The target is the head-to-tail stopper protein.

Target sequence: MSTIPGWLLRHTVTIEAYIGDSAYSPLYAAPVTARAFVEEKVRTVRNRDGEEVVSSTTVYLLPTQDCPPESRVTTHTGRTASVITSALHDGGGLPTPDHREVTLT

Starting antibody Fv, with heavy and light chains each numbered sequentially: VH: QVQLVQSGAEVKKPGSSVKVSCKASGGTDTNYAIHWVRQAPGQGLEYLGYIYLALDIKNYNEKFKGRVTITADKSTSTAYMELSSLRSEDTAVYYCARILPDDEYDDDAYWGQGTMVTVSS VL: DVVMTQSPLSLPVTLGQPASISCRSSQSIVDDDGENNLYWFQQRPGQSPRRLIYKASNRASGVPDRFSGSGSGTDFTLKISRVEAEDVGVYYCMQNLYGLTTFGQGTKLEIK

Modelled complex:
Amino acid sequence: MSTIPGWLLRHTVTIEAYIGDSAYSPLYAAPVTARAFVEEKVRTVRNRDGEEVVSSTTVYLLPTQDCPPESRVTTHTGRTASVITSALHDGGGLPTPDHREVTLT
Amino acid sequence: QVQLVQSGAEVKKPGSSVKVSCKASGGTDTNYAIHWVRQAPGQGLEYLGYIYLALDIKNYNEKFKGRVTITADKSTSTAYMELSSLRSEDTAVYYCARILPDDEYDDDAYWGQGTMVTVSS
Amino acid sequence: DVVMTQSPLSLPVTLGQPASISCRSSQSIVDDDGENNLYWFQQRPGQSPRRLIYKASNRASGVPDRFSGSGSGTDFTLKISRVEAEDVGVYYCMQNLYGLTTFGQGTKLEIK
């Protein structure tokens, strides 16, 4: 019954949610701003094609914040990157707070 | 009832390190932070930093950057604060605390009993 | 960093009389939700601090109703309507805007 606390989300990011592709380019929803915690850490994750890729950045968000794979995220430092993974973590009876964990290129 | 229990007093030499523990009793929830605060004899409270247990997120007072390390062991519900390169001015009582109200968990705001750290030549 | 300044630093009070402690922040400590991130703590001699007031004006559980907090923005006050012997100690204000925590210098309350 717990959610990642708002005071922890000290950063602001801009999210352009991926909504599909045109014949020439990806399509994105209008930008929204969101409170986040941005952690610069290198990790290996699996993209939506099943390939292992390296992520440089992890972003923690409220569980209600939409941010699907391939979305465009601009961090508080001004860097724009693509979402590799987007995982909703709900507690489901576990003590872990609800949040969305997003990895960026 | 106090729910944060700290390790015992320590006497240390200059240049060494100290690691103080803070055990939270009874909780399975890690959706809170443990804050570290110190108080030199006859002085006010000085903030050191925190750890948010669920996600291992840390923040430190810039004054202490490079000397303070805050960690936790979620399996034992224990937080740790390590201060390195000790000097005599680091002599203080060190407290751990949950000091922010969380409206869902309003009964979680407590201070540990304090740990006296004495740095003597 | 946000500097918290308390006044007075020493407060001798006659038993049964009111006491008032001021705390001023160097900048607004109102968050995006409109809440004042101001807290008051009491430290009795030889004890750990205890929480008195959270979010400027809310009494913590178990705190007598003679304690009250008020103020907003940058100027805050802790009042004790009638000082009792057990109120002797040091009182601290604290701000915690987005996790950047700082304390006031403390106000030592004594019975004269």
């Amino acid at each position: 019954m717990s959610t990642i606390p708002g005071w922890l989300l000290r950063h602001t990011v801009t999210i352009e949610a991926y909504i599909g592709d045109s014949a020439y380019s990806p399509l994105y929803a209008a930008p929204v701003t969101a409170r986040a915690f941005v952690e610069e850490k290198v990790r290996t994750v699996r993209n939506r094609d099943g390939e292992e890729v390296v992520s440089s950045t992890t972003v923690y968000l409220l569980p209600t914040q939409d941010c699907p794979p391939e979305s465009r995220v601009t961090t508080h430092t001004g860097r724009t990157a693509s979402v590799i993974t987007s995982a909703l973590h709900d507690g489901g009876g576990l003590p872990t707070p609800d949040h969305r964990e997003v990895t960026l290129t | 009832q106090v729910q944060l229990v700290q390790s015992g007093a320590e006497v240390k030499k200059p240049g060494s390190s100290v690691k103080v523990s803070c055990k939270a009793s009874g909780g399975t929830d890690t959706n809170y932070a443990i804050h570290w605060v110190r108080q030199a004899p006859g002085q006010g409270l000085e903030y050191l930093g925190y750890i948010y247990l669920a996600l291992d997120i840390k923040n430190y007072n810039e004054k202490f950057k490079g000397r303070v390390t805050i960690t936790a062991d979620k399996s034992t519900s224990t937080a740790y604060m390590e201060l390195s390169s000790l000097r005599s001015e680091d002599t203080a009582v060190y407290y751990c605390a949950r000091i922010l109200p969380d409206d869902e968990y309003d009964d979680d705001a407590y201070w540990g009993q304090g740990t006296m750290v004495t740095v003597s030549s | 960093d946000v500097v918290m300044t308390q006044s007075p630093l020493s407060l001798p009070v006659t038993l049964g009389q009111p006491a008032s402690i001021s705390c001023r922040s160097s900048q607004s400590i109102v968050d995006d939700d409109g809440e004042n991130n101001l807290y008051w703590f009491q430290q009795r001699p030889g004890q750990s601090p205890r929480r008195l007031i959270y979010k400027a004006s809310n009494r913590a559980s178990g705190v007598p109703d003679r304690f009250s907090g008020s103020g907003s923005g940058t100027d805050f006050t802790l009042k004790i309507s009638r000082v009792e012997a057990e109120d002797v100690g040091v009182y601290y204000c604290m701000q915690n805007l987005y996790g950047l925590t700082t304390f006031g210098q403390g106000t030592k309350l004594e019975i004269k």

All structures and binding outcomes here are predicted by computation, and none is measured in an assay.

## Design 1: heavy Y52V

Heavy Y52V is predicted to render the binder less sticky toward the target. In the starting design, this CDR-H2 tyrosine rests against target P5, W7 and L8. With valine, the model finds no reliable pose, so the new contacts are unknown, but a short, branched side chain probably cannot span that nonpolar patch. The starting design remains the parent, the best design so far and the basis for the next change.

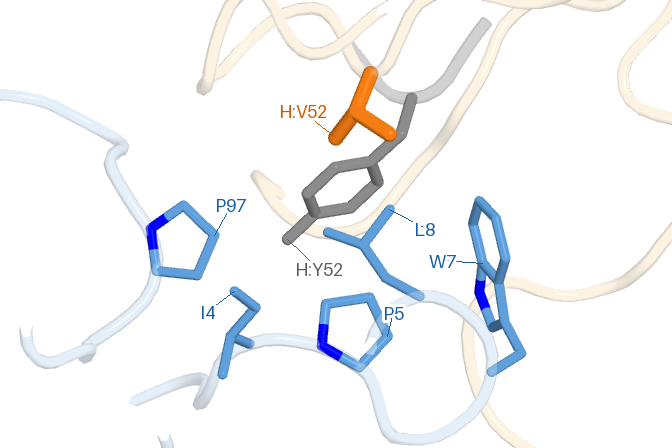
Heavy Y52V near target P5, W7 and L8, with the old side chain in gray, the new one in orange and target residues in blue. Here and below, any dashes link polar atoms that lie close in one sampled model; the description keeps to bonds found in a majority of the models.

## Design 2: heavy I57L

The heavy I57L variant is a keeper, predicted to bind far better. Isoleucine at this CDR-H2 position touches target L8 and F37, and leucine keeps both while reaching target Y60. The two side chains are isomers, so the gain likely comes from shape: leucine branches one carbon farther from the backbone. Elsewhere, light D32 gains packing and a salt bridge with target R35, while heavy Y52 loses target W7. This design becomes the parent.

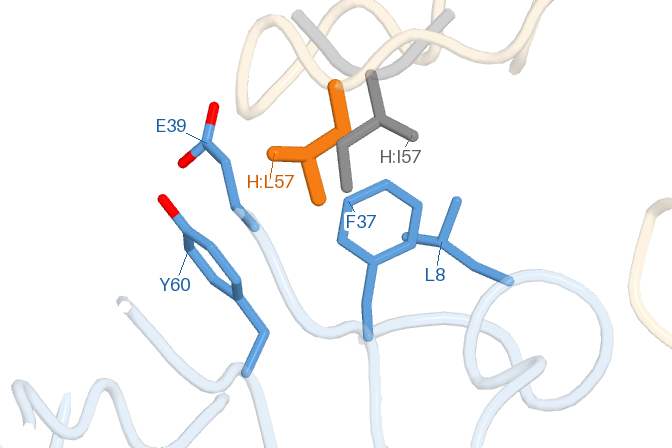
Heavy I57L beside target L8, F37, E39 and Y60.

## Design 3: heavy L57Y

The computed effect of heavy L57Y on binding is strongly unfavorable. Leucine fits against target L8, F37 and Y60, whereas tyrosine yields no dependable pose. A long, rigid ring with a polar tip may be hard to accommodate among these residues. Leucine stays.

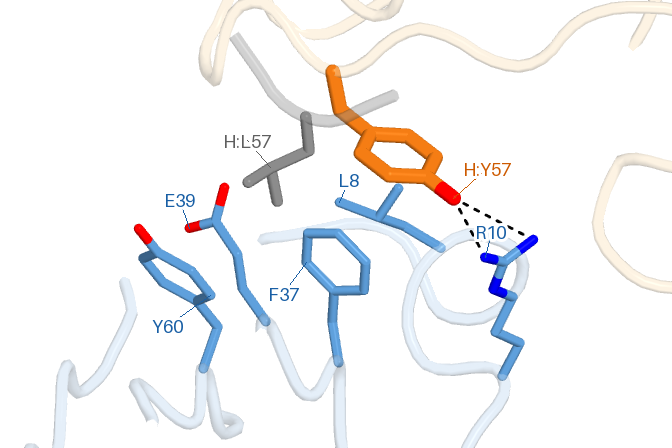
Heavy L57Y with target L8, R10, F37 and Y60.

## Design 4: heavy L57F

Heavy L57F leaves the modelled binder less sticky than the parent. Phenylalanine keeps target F37 and Y60 but trades L8 for I4. Heavy H35 gains target W7, while heavy Y52 loses target P97 and light D32 no longer packs against target R35. Since this ring has no hydroxyl, the two aromatic variants together suggest a problem of size or shape.

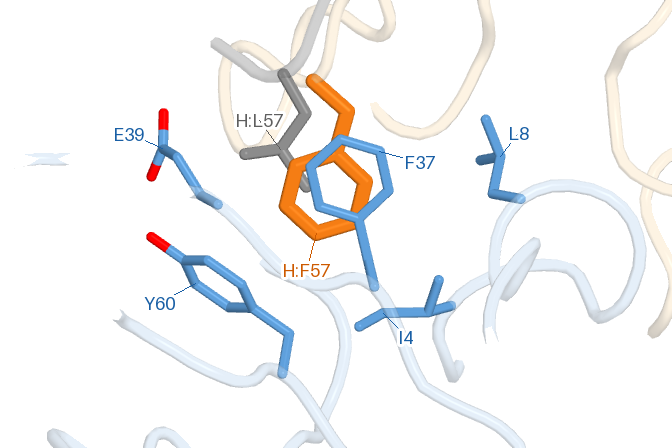
Heavy L57F among target I4, L8, F37 and Y60.

## Design 5: heavy T30M/Y52L

The heavy T30M/Y52L variant is dropped, with far worse predicted binding. In CDR-H1, heavy T30 only grazes target P95, and methionine finds no stable partner. At heavy 52, leucine keeps target L8 but gives up P5 and P97. Heavy L55 shifts from target Y60 to P97, heavy H35 meets target W7, and light D32 parts from target R35. Lost packing between tyrosine and the prolines is a plausible cost, but this design alone cannot separate the two changes.

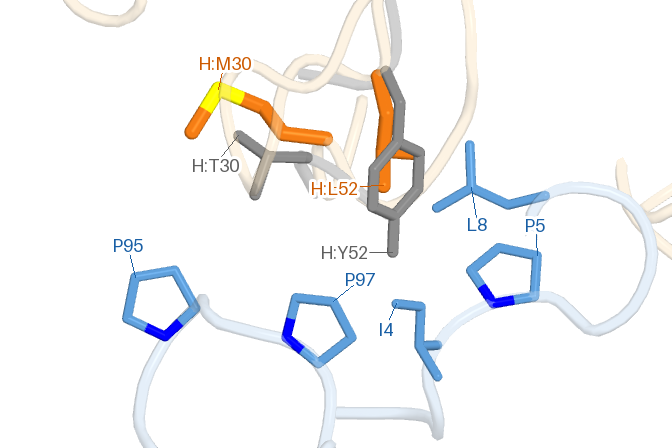
Heavy T30M/Y52L near target P5, L8, P95 and P97.

## Design 6: heavy Y50H

Heavy Y50H has an unfavorable effect on predicted binding. The parent's CDR-H2 tyrosine lies against both W7 and L8 of the target helix, while histidine reaches only W7. Light D32 also loses its packing and salt bridge with target R35. The smaller, more polar ring probably covers this hydrophobic surface less well.

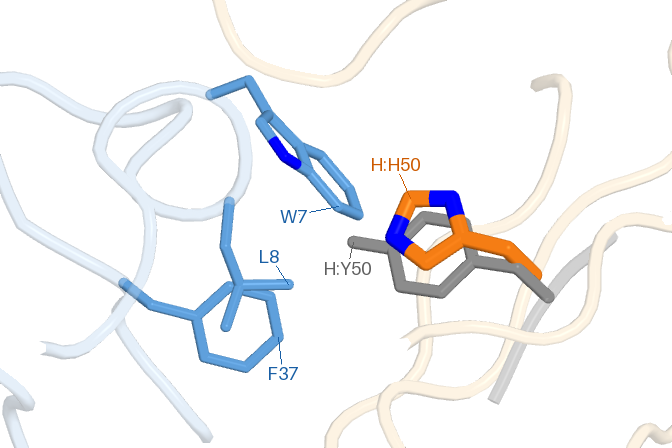
Heavy Y50H beside target W7, L8 and F37.

## Design 7: heavy T30I/Y52M

Heavy T30I/Y52M is expected to make the binder far less sticky. Isoleucine loses threonine's glancing touch on target P95, and methionine holds target P5 and P97 but not L8. Heavy L55 leaves target Y60, and the salt bridge from light D32 to target R35 breaks. Keeping both proline contacts is apparently not enough, although either change could be responsible.

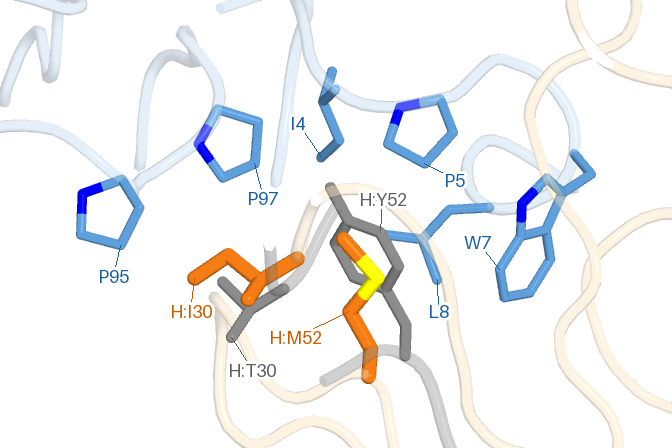
Heavy T30I/Y52M with target P5, L8, P95 and P97.

## Design 8: heavy N59W/light Y98D

The heavy N59W/light Y98D variant brings neither gain nor loss in predicted binding. Tryptophan lies against target R10, as asparagine does. In CDR-L3, aspartate replaces tyrosine's packing on target R10 and R35, and its hydrogen bond to R35, with a salt bridge to R35. Meanwhile, light D32 loses that arginine, and light G99 loses a backbone hydrogen bond to target W7. One salt bridge may simply substitute for another. Neither change is carried forward.

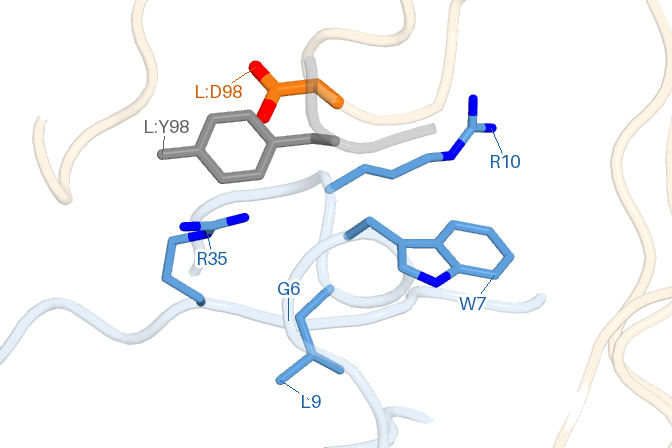
Light Y98D near target W7, R10 and R35.

## Design 9: heavy L55Y

The modelled effect of heavy L55Y on binding is strongly unfavorable. Tyrosine retains this CDR-H2 leucine's contacts with target Y60 and H99, adds P97, and forms hydrogen bonds to H99 and the P97 backbone. However, packing is lost between heavy Y52 and target P97, and between light D32 and target R35. The contacts do not readily explain so large a decline, though the bulkier ring may compete with heavy Y52 for the proline.

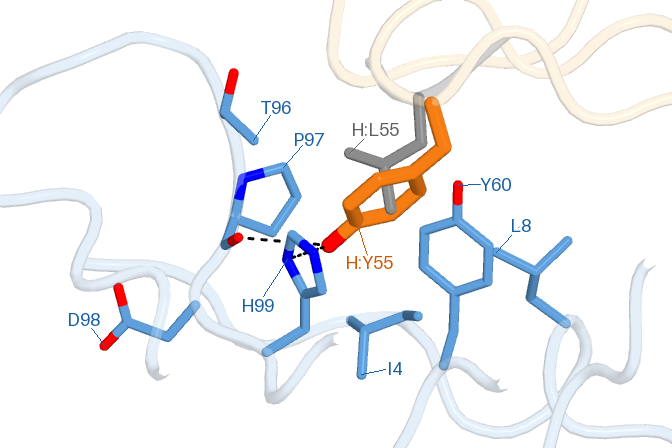
Heavy L55Y among target Y60, T96, P97 and H99.

## Design 10: heavy Y52L

On its own, heavy Y52L renders the binder less sticky in the prediction. Of tyrosine's partners, target P5, L8 and P97, leucine keeps only P5, probably because it offers less surface than the ring. Heavy L55 again moves from target Y60 to P97. Design 5 fares worse against the same parent, which suggests that heavy T30M adds a cost, at least alongside this leucine.

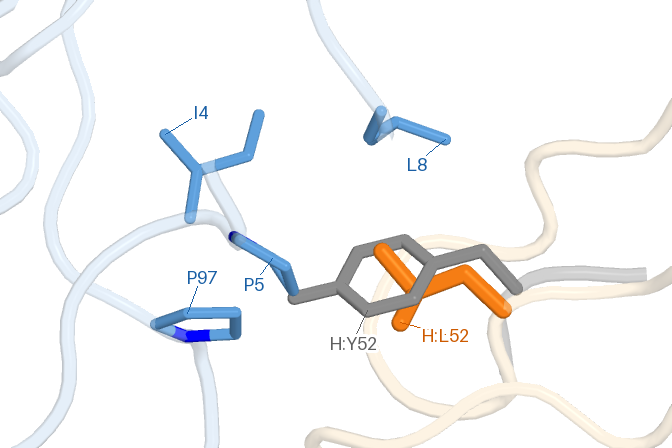
Heavy Y52L beside target I4, P5, L8 and P97.

## Design 11: heavy N31Q/E104P

The heavy N31Q/E104P variant is kept, as it is predicted to bind better. Glutamine, one methylene longer than asparagine, preserves the hydrogen bond to target S2 and also reaches P97. Heavy Y52 regains target W7, and heavy L55 exchanges target Y60 for T96 and P97. Packing is lost from heavy A54 to target P97 and from light D32 to target R35.

Heavy 104 makes no lasting target contact as either residue, though proline could stiffen CDR-H3. The credit cannot be divided, and both changes pass into the new parent.

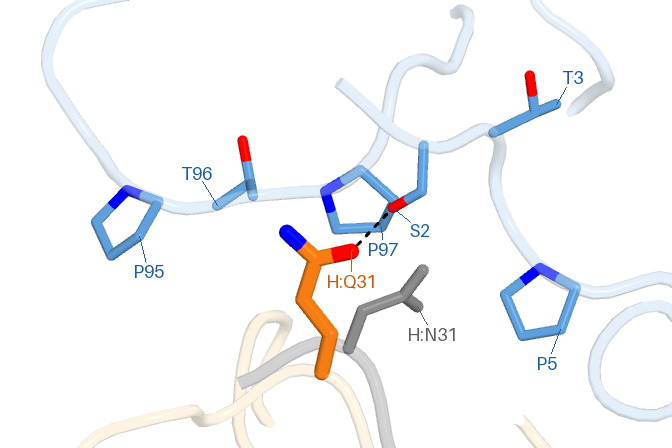
Heavy N31Q with target S2, P95, T96 and P97.

## Design 12: light G99D

The predicted effect of light G99D on binding is essentially null. Glycine only brushes target R10, whereas aspartate lies against target W7 and R10, with a backbone hydrogen bond to the first and a salt bridge to the second. Heavy N59 loses its own contact with that arginine. This loss, together with the cost of stripping water from charged groups, may cancel the gains. The parent keeps glycine.

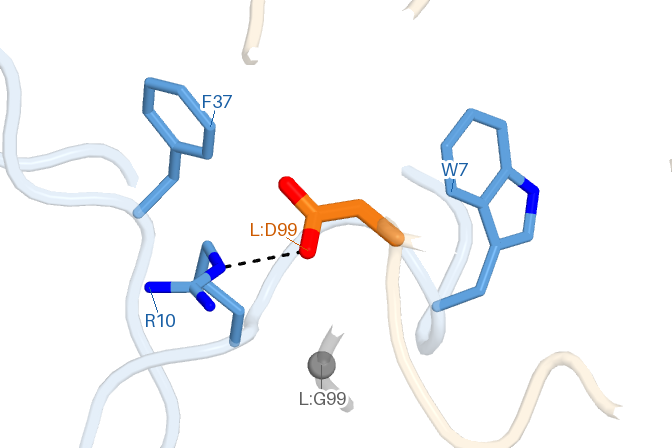
Light G99D near target W7, R10 and F37, with the old binder laid onto the new pose.

## Design 13: light L100D

Light L100D is predicted to render the binder stickier toward the target. Neither residue at this CDR-L3 position touches the target consistently, and the only other differences are losses: heavy Y52 leaves target W7, and heavy L55 leaves target H99. The contacts therefore do not explain the gain, though longer-range attraction to target R10 is one possibility. This design becomes the parent.

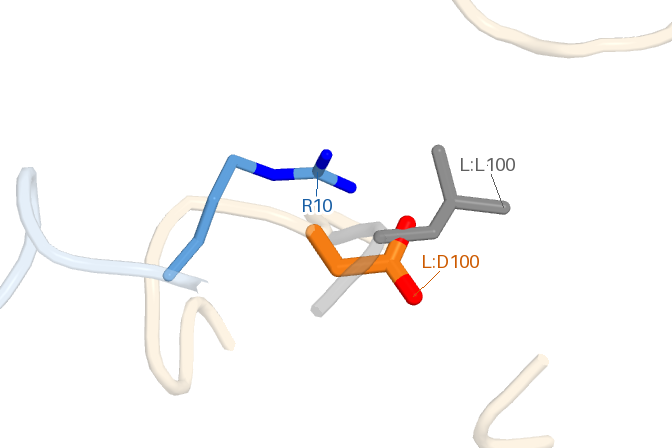
Light L100D shown with target R10.

## Design 14: heavy Y52D

The heavy Y52D variant is dropped, being expected to bind far worse. Aspartate keeps target L8 but loses P5 and P97. Heavy Q31 also loses target P97 and heavy L55 loses target T96, although heavy H35 gains target W7. A small, charged group probably suits this nonpolar patch poorly and loosens the neighboring packing as well.

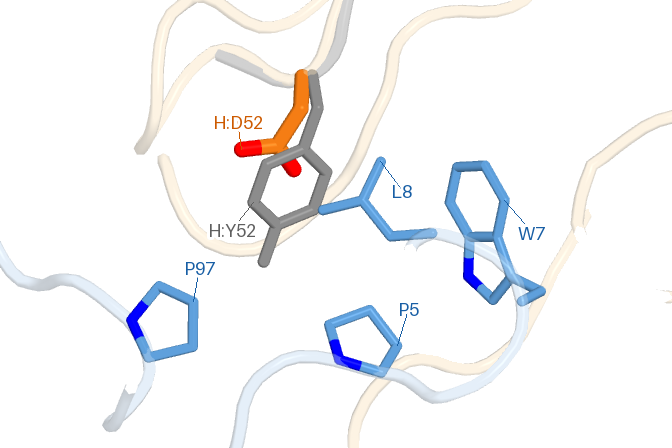
Heavy Y52D beside target P5, W7, L8 and P97.

## Design 15: heavy L100F/light Y98W

Heavy L100F/light Y98W has no appreciable effect on computed binding. In CDR-H3, phenylalanine gives up leucine's contact with target W7. On the light chain, tryptophan keeps target R10 and R35 and adds G6, while heavy Q31 picks up target T96. Gains and losses may offset each other, or both changes may matter little. Neither is retained.

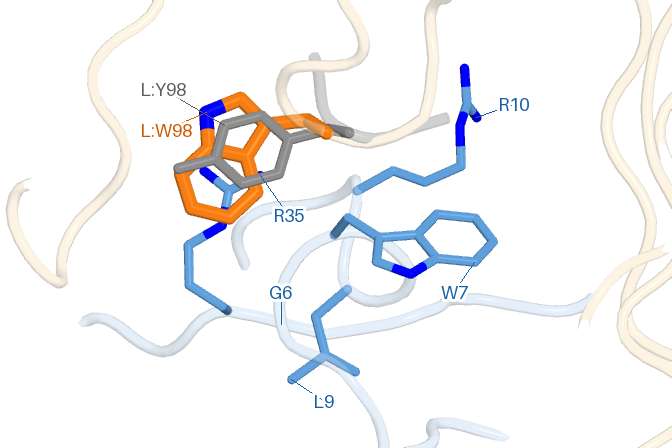
Light Y98W near target G6, R10 and R35.

## The final design and what the target favors

Design 13 is the best overall. It carries heavy N31Q/I57L/E104P and light L100D, has a confidently modelled interface, and is predicted to bind far better than the start.

Final sequence: VH: QVQLVQSGAEVKKPGSSVKVSCKASGGTDTQYAIHWVRQAPGQGLEYLGYIYLALDLKNYNEKFKGRVTITADKSTSTAYMELSSLRSEDTAVYYCARILPDDPYDDDAYWGQGTMVTVSS VL: DVVMTQSPLSLPVTLGQPASISCRSSQSIVDDDGENNLYWFQQRPGQSPRRLIYKASNRASGVPDRFSGSGSGTDFTLKISRVEAEDVGVYYCMQNLYGDTTFGQGTKLEIK

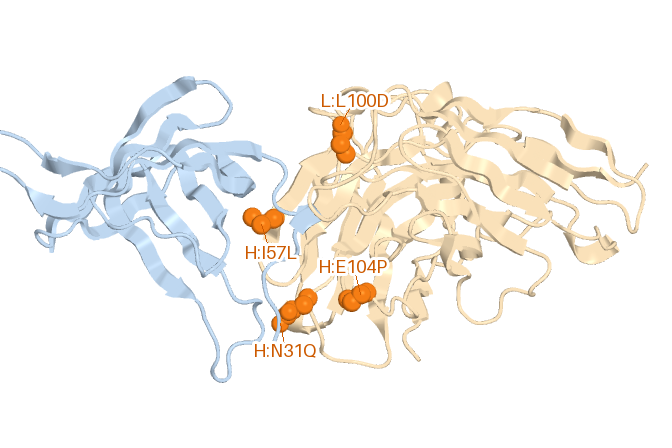
The whole final complex, with the target in pale blue, the binder in pale orange and side chains that differ from the start as orange spheres.

The predictions favor a closely fitted, largely nonpolar interface centered on CDR-H2. Heavy 57 does best as leucine, against target L8, F37 and Y60. Tyrosine is preferred at heavy 52, across target P5, L8 and P97, and at heavy 50, over target W7 and L8. Leucine suits heavy 55, beside target I4, T96 and P97.

Around this core, heavy A33 and L100 lie against target W7, to which heavy D102 forms a hydrogen bond. Heavy Q31, favored jointly with heavy P104, offers a polar amide to target S2 and the P95 backbone. The edge facing target R10 and R35, held by heavy N59 and light Y98, appears more tolerant. Aspartate is favored at light 100, although the designs with new salt bridges from light 98 or 99 show no net gain.

The predictions disfavor aromatic rings at heavy 55 and 57, smaller or charged replacements for the two CDR-H2 tyrosines, and possibly larger hydrophobic residues at heavy 30. On this target, fit within the core appears to matter more than added contacts.